# Designing a minibinder against a bacterial enzyme IIB

A cysteine at the start of a glycine- and serine-rich loop marks this binding site. The target is the IIB component of the bacterial ascorbate-specific phosphotransferase system, and the binder is a helical protein of 92 residues. All structures and binding outcomes here are computed, not measured in experiments.

Target sequence: MLKVIAACGSGMGSSQIIKMKIGKVFKKLGIDVTIQHNSVGEAKSQASSFDVVFCSEVLKSNFKRAEESGTIIIGLKNILSEQEMEEKVIEQIVNKK

Starting binder: SMFEGDSPEELIMSILFFLDNIQEIIDPYRSGPEKVDRRLFVDAMENYFRQIREIVRILERRGKISPGQRRYIDSRMASLIRQAREVLAANQ

Computed backbone of the complex, before any changes:
Amino acid sequence: MLKVIAACGSGMGSSQIIKMKIGKVFKKLGIDVTIQHNSVGEAKSQASSFDVVFCSEVLKSNFKRAEESGTIIIGLKNILSEQEMEEKVIEQIVNKK
Amino acid sequence: SMFEGDSPEELIMSILFFLDNIQEIIDPYRSGPEKVDRRLFVDAMENYFRQIREIVRILERRGKISPGQRRYIDSRMASLIRQAREVLAANQ
């Protein structure tokens, strides 16, 4: 079971959309996850305790310390694209096993 | 389109999420311009504004966006476009 954090947006009322889309991707791939959503600023301090971070590709550098500690950082050109999420999860999680 | 299967409520939430995401991208570049790549910044701005416009078109076609919602979205986009241009001008 993977601990996932979506590090984007304000973390307010719109957060359900990204959690839903990430959840659909992992369910399609048969991977059990827990999903948390936070702003980039809030997520920076927590990221190393997660297995996977999703963020906008342009902000990926905010998570270098977590990446060095073993967290997988998935930067998305389109933060709500299920197709891009799936491609990168396959590439960076499934195929690296 | 990746949005065609979403309900009008989900589409509105996606627009609001994209608007917040654009603001979140702009803010660090203002305070720490060396933190983000100019090329990545421009590509992100163009991509997210394009996607918001696509969702608005879908909502308009379905008759599921009020004039008040449209004015709010247009106002937010105009503000963010202005901010993005200021960032790029400061980092020529």

Each trial edits the working design, the best binder so far, and is compared with it.

## The target's C8 and N78 loops

Binder Q51, in helix 2, hydrogen-bonds to target N78. What does Q51T do?

Prediction: Modelled binding is about the same, and the edit is set aside. Threonine only grazes N78, while binder F18 gains contact with it.

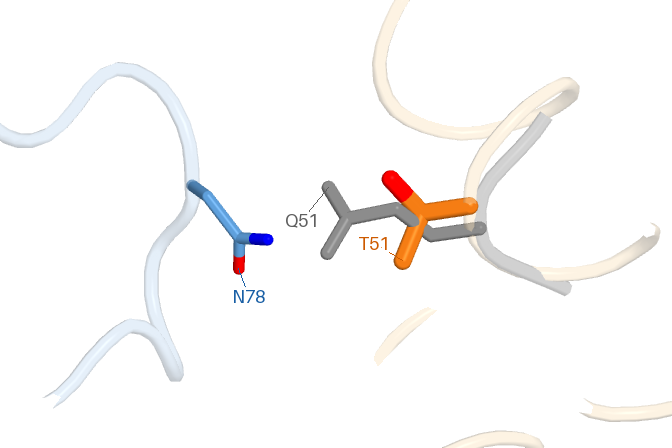
Q51T beside target N78, with the old side chain gray, the new one orange and the target blue. These views use one predicted model apiece and draw its polar contacts as dashes; the description keeps to bonds found in a majority of the models.

In binder helix 1, E10 touches target I17, F18 covers target I79 and L80, and N21 hydrogen-bonds to target S56. How does E10I+F18L+N21V fare?

Prediction: The trio is predicted to strengthen binding greatly and becomes the working design. Isoleucine stays against I17, leucine retains L80, and valine brushes target C8 and G9. Removing polar groups from largely nonpolar surroundings may help, though no single edit can be credited.

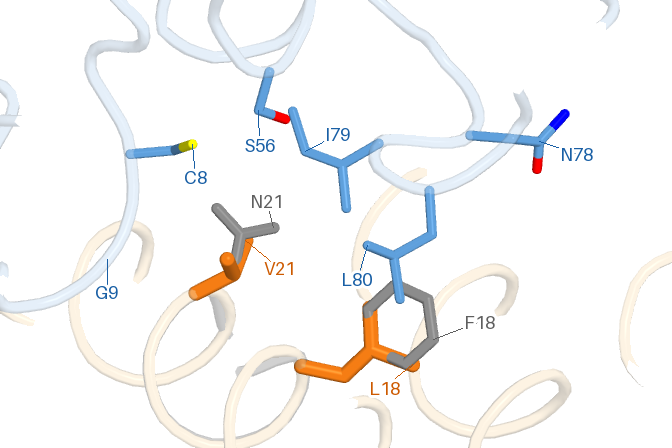
F18L+N21V near target C8, S56, I79 and L80.

Binder D6 and F41 graze target K21 and V58, respectively. Binder Y48 rests on target I79 and hydrogen-bonds to target S56 and the K77 backbone. What follows from D6G+F41Y+Y48V?

Prediction: Little change in binding is expected, so the working design stands. Glycine and valine make no lasting contact, while the new tyrosine meets target V58 and L59, possibly offsetting the losses.

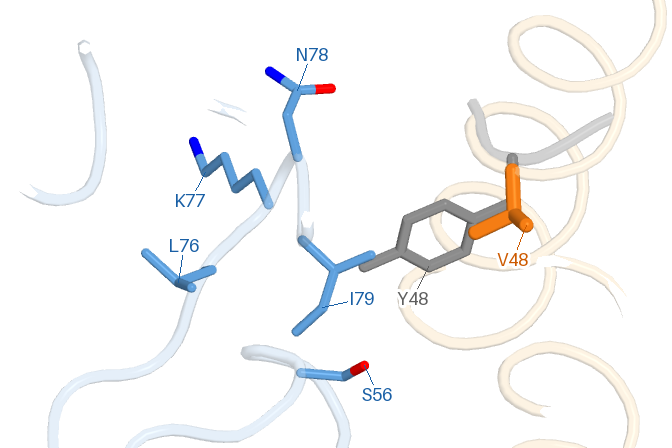
Y48V near target S56, K77 and I79.

Binder Q51 still hydrogen-bonds to target N78. What happens when Q51G removes its side chain?

Prediction: Computed binding holds roughly level, and Q51 stays. Glycine loses the contact, and binder N47 and Y48 also give up hydrogen bonds, suggesting that this polar network adds little.

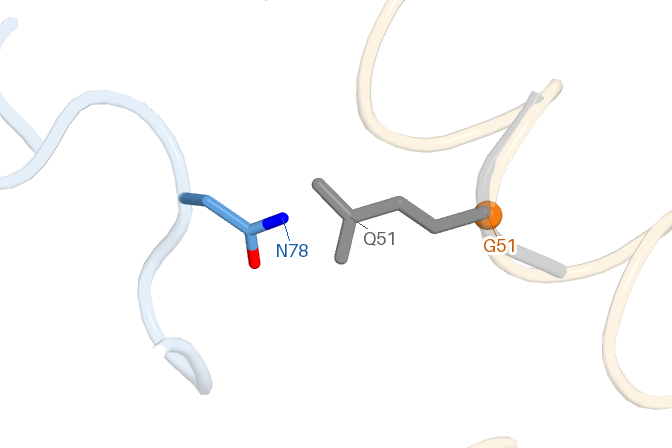
Q51G beside target N78.

## The pocket around target I18

Binder F17, in helix 1, nestles among target C8, S14, S15, I17, I18, I79 and L80. Binder L18 touches target L80, and V21 brushes target C8 and G9. What is the effect of F17V+L18Y+V21Y?

Prediction: These edits are predicted to weaken binding and are dropped. Valine retains only S14, I18 and L80. Binder Y18 hydrogen-bonds to target N78, and Y21 to the backbone of target A7 and S56, but these gains may not repay an underfilled pocket.

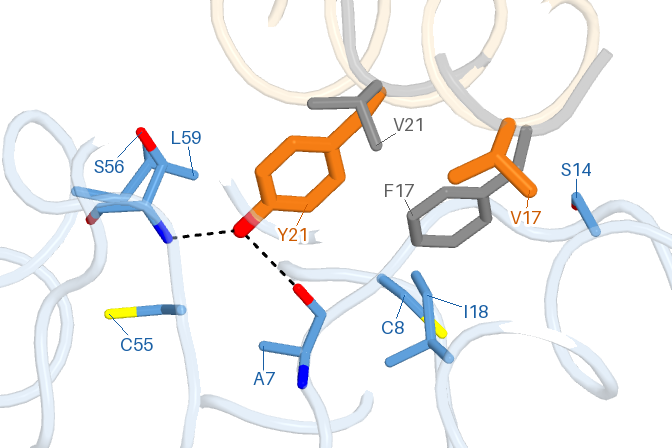
F17V+V21Y among target A7, C8, S14, I18 and S56.

While binder F17 fills that pocket, E24 hydrogen-bonds to the backbone of target G9 and V40, and Q51 to target N78. How does F17N+E24L+Q51A compare?

Prediction: The set is rejected, as it is predicted to impair binding severely. Asparagine contacts only target S14, leucine skims target G9 and S10, and alanine loses N78. Since position 51 tolerates glycine, the lost ring, the lost carboxylate or both are probably responsible.

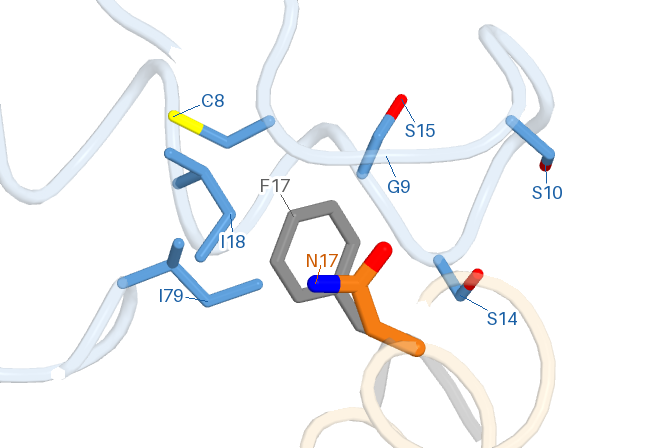
F17N among target C8, S14, I18 and I79.

Binder M2 touches target S81, F17 occupies the pocket, and L18 meets target L80. What comes of M2I+F17E+L18A?

Prediction: This combination is predicted to weaken binding sharply and is discarded. Isoleucine keeps S81, but alanine hardly reaches L80. Glutamate contacts target I18 and hydrogen-bonds to target H37, yet its charge is probably costly in a largely hydrophobic pocket.

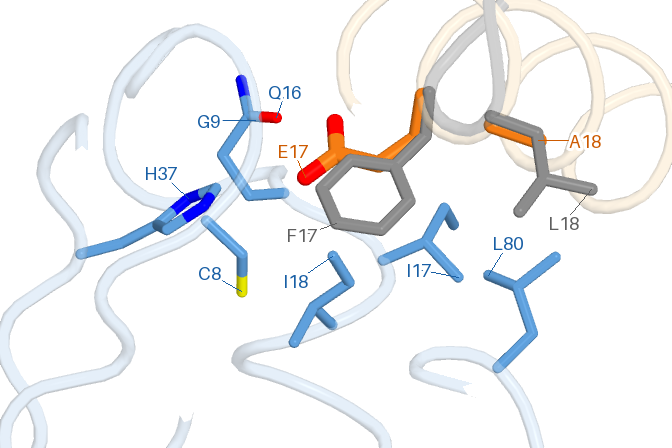
F17E+L18A near target I18, H37 and L80.

## Binder helix 2 and the N-terminal region

Binder N47 hydrogen-bonds to target N78 and the K77 backbone. What does N47L do?

Prediction: Leucine is predicted to improve binding and joins the working design. It lies against N78, where nonpolar packing may be worth more than hydrogen bonds that compete with water. Other gains could contribute: binder F3 reaches target L80, and binder Y29 bonds to the backbone of target V58.

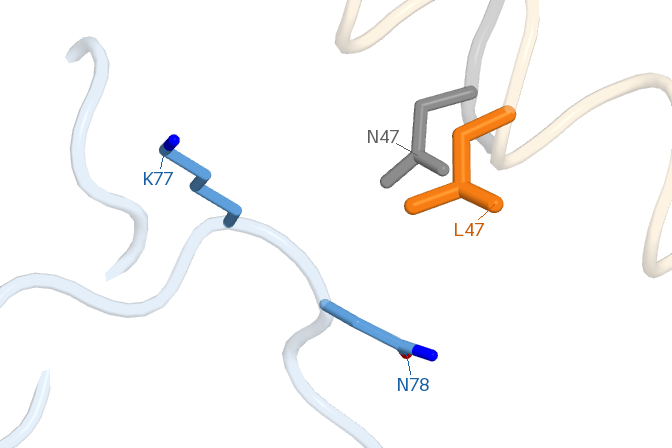
N47L beside target K77 and N78.

Binder L40 leans on target E57 and V58. How does L40P fare?

Prediction: Expected binding scarcely moves, and leucine remains. Proline only grazes V58, and binder Y29 loses its hydrogen bond, so these contacts appear dispensable.

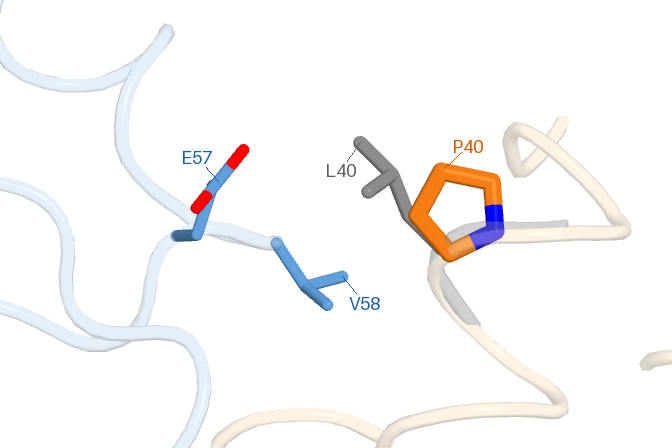
L40P beside target E57 and V58.

Binder F3 touches target L80, I10 meets target I17, and F41 skims target V58. What about F3Q+I10L+F41Y?

Prediction: Together they are predicted to impair binding, and none is kept. Glutamine loses L80, while leucine and tyrosine preserve the earlier contacts. Uncovering hydrophobic L80 could matter, but the contacts do not settle the cause.

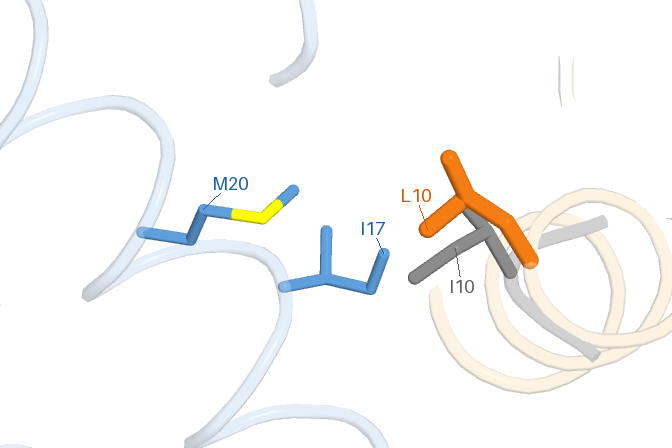
I10L near target I17 and M20.

## Binder helix 1 and the loop that follows

Binder F17 sits in the pocket, E24 bonds to the backbone of target G9 and V40, and Q51 to target N78. What results from F17Y+E24Y+Q51N?

Prediction: The edits are predicted to weaken binding, leaving the working design in place. Binder Y17 keeps the pocket contacts and N51 the hydrogen bond, while Y24 lies against G9 and V40 without bonding to them. Those lost bonds, or a hydroxyl buried in the pocket, may explain the result.

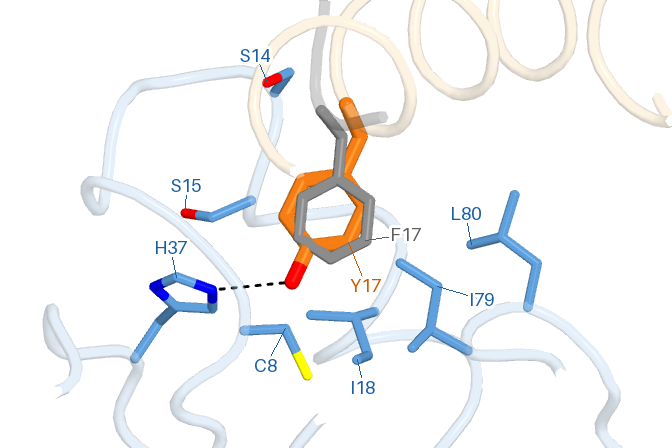
F17Y among target C8, S14, I18, I79 and L80.

Binder P28 brushes target L59, Y29 bonds to the backbone of target V58, and loop residue G32 has no stable partner. How does P28I+Y29F+G32Q compare?

Prediction: All three are carried forward, as the set is predicted to strengthen binding. Isoleucine settles against target V40 and L59, phenylalanine loses contact, and glutamine grazes target K44 and N62. Better hydrophobic coverage or a more regular helix without proline may contribute, although the edits are not separated.

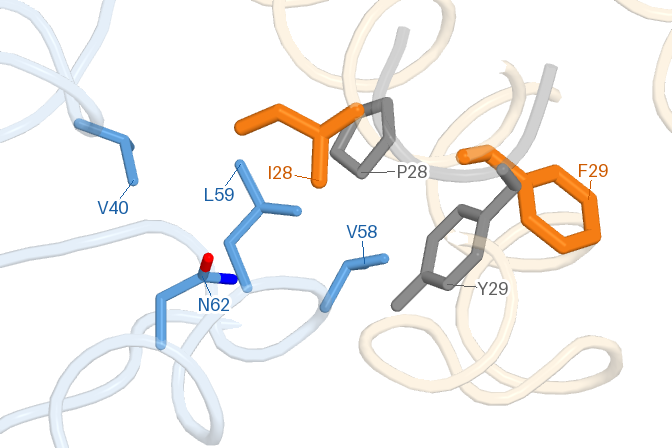
P28I+Y29F near target V40, V58, L59 and N62.

Binder L18 rests against target L80. What does L18S change?

Prediction: Modelled binding stays much the same, and leucine is retained. Serine hardly reaches L80, and binder F3 also loses it, suggesting that full coverage of L80 is unnecessary.

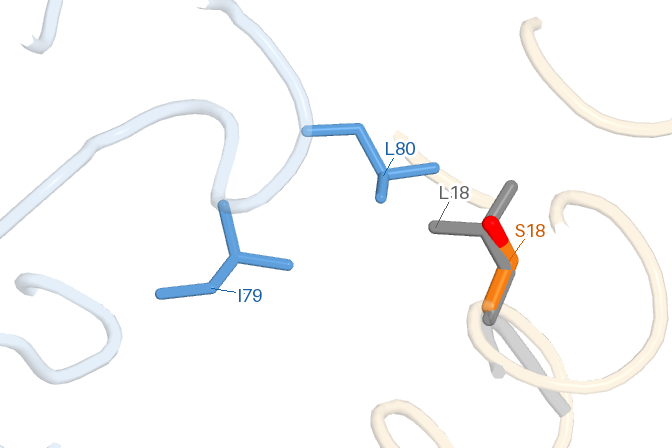
L18S beside target I79 and L80.

Binder Q32 lightly contacts target K44 and N62. What is the effect of Q32K?

Prediction: No appreciable shift in binding is predicted, so glutamine stays. The lysine approaches positively charged K44 as binder K35 leaves it, perhaps trading one repulsion for another.

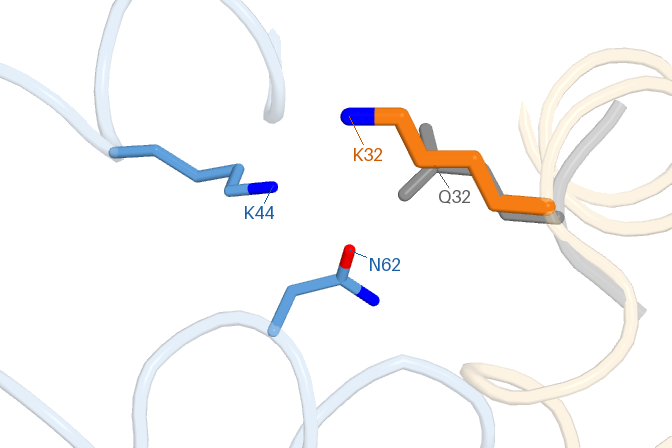
Q32K near target K44 and N62.

## Target N78 and the target loop from G9 to G11

In binder helix 2, Q51 keeps its hydrogen bond to target N78. What happens with Q51S?

Prediction: Computed binding is essentially unchanged, and the working design keeps glutamine. The shorter serine makes no lasting contact with the target. As with threonine and glycine at this position, the bond to N78 seems to contribute little.

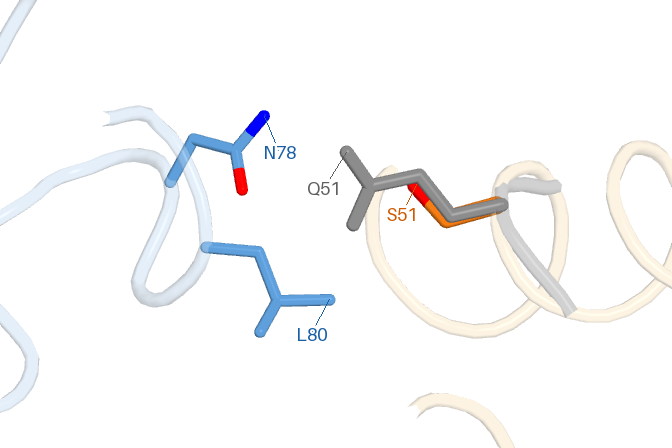
Q51S near target N78 and L80.

Binder D20, in helix 1, hydrogen-bonds to target S14 and the backbone of target S10 and G11. Binder Q32 grazes target K44 and N62, and F41 skims target V58. How does D20N+Q32Y+F41K fare?

Prediction: The combination is predicted to impair binding greatly and is not adopted. Asparagine loses the hydrogen bonds, tyrosine finds no steady partner, and lysine lies against V58. The loop's backbone NH groups probably favor a charged carboxylate over a neutral amide, though the other edits may share the cost.

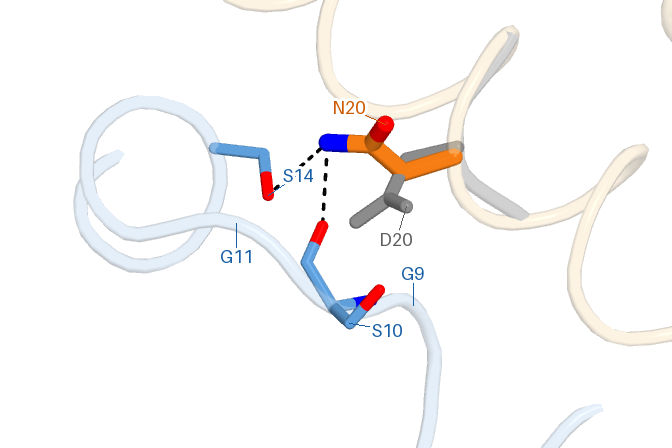
D20N beside target G9, S10, G11 and S14.

Binder M2 touches target L80, D20 bonds to the same loop, and V21 meets target C8. What follows from M2Y+D20T+V21L?

Prediction: These edits are predicted to weaken binding and are left out. Tyrosine gains hydrogen bonds to target K21 and the L80 backbone, and leucine adds target I79, but threonine contacts only target G9. Losing the aspartate's bonds plausibly outweighs the gains.

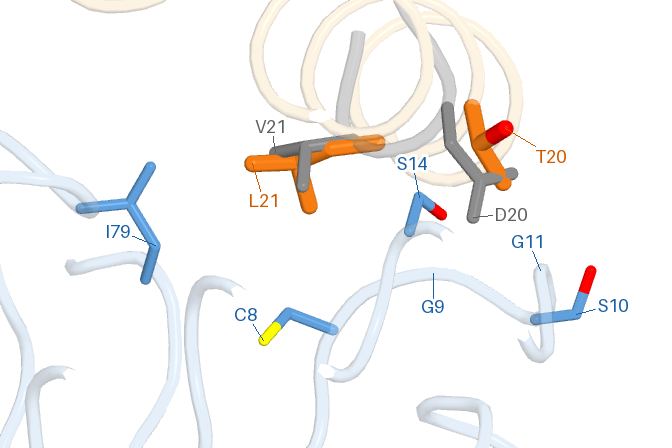
D20T+V21L near target C8, G9, S10, S14 and I79.

## The whole interface

The best design overall carries E10I+F18L+N21V+P28I+Y29F+G32Q+N47L, a combination predicted to improve binding greatly over the start.

Final binder: SMFEGDSPEILIMSILFLLDVIQEIIDIFRSQPEKVDRRLFVDAMELYFRQIREIVRILERRGKISPGQRRYIDSRMASLIRQAREVLAANQ

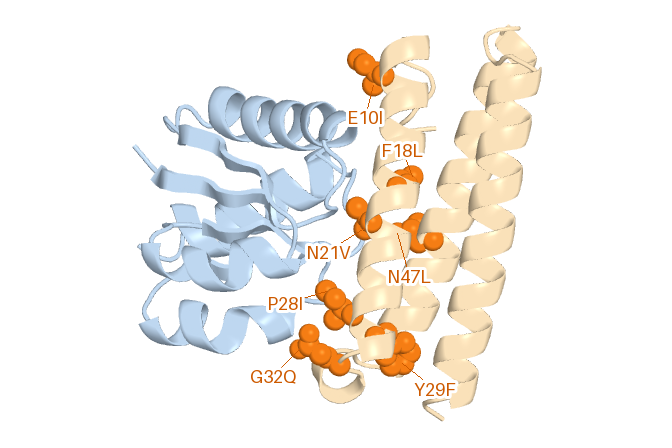
The final complex, with the target pale blue, the binder pale orange and side chains that differ from the start as orange spheres.

The predictions favor an interface carried by binder helix 1: phenylalanine at 17 in the hydrophobic pocket, aspartate at 20 against target S10, G11 and S14, and glutamate at 24 bonding to the backbone of target G9 and V40. These preferences are inferred from combined edits, but every trial replacing one of the three fares worse.

Around that core, the favored designs place aliphatic side chains at binder positions 10, 21 and 28, and leucine at 47 against target K77 and N78, the only gain traced to a single edit. Binder positions 18, 32, 40 and 51 tolerate the single edits tried. The predictions argue against small, polar or charged residues at 17, and against giving up the carboxylates at 20 and 24, even for extra contacts elsewhere.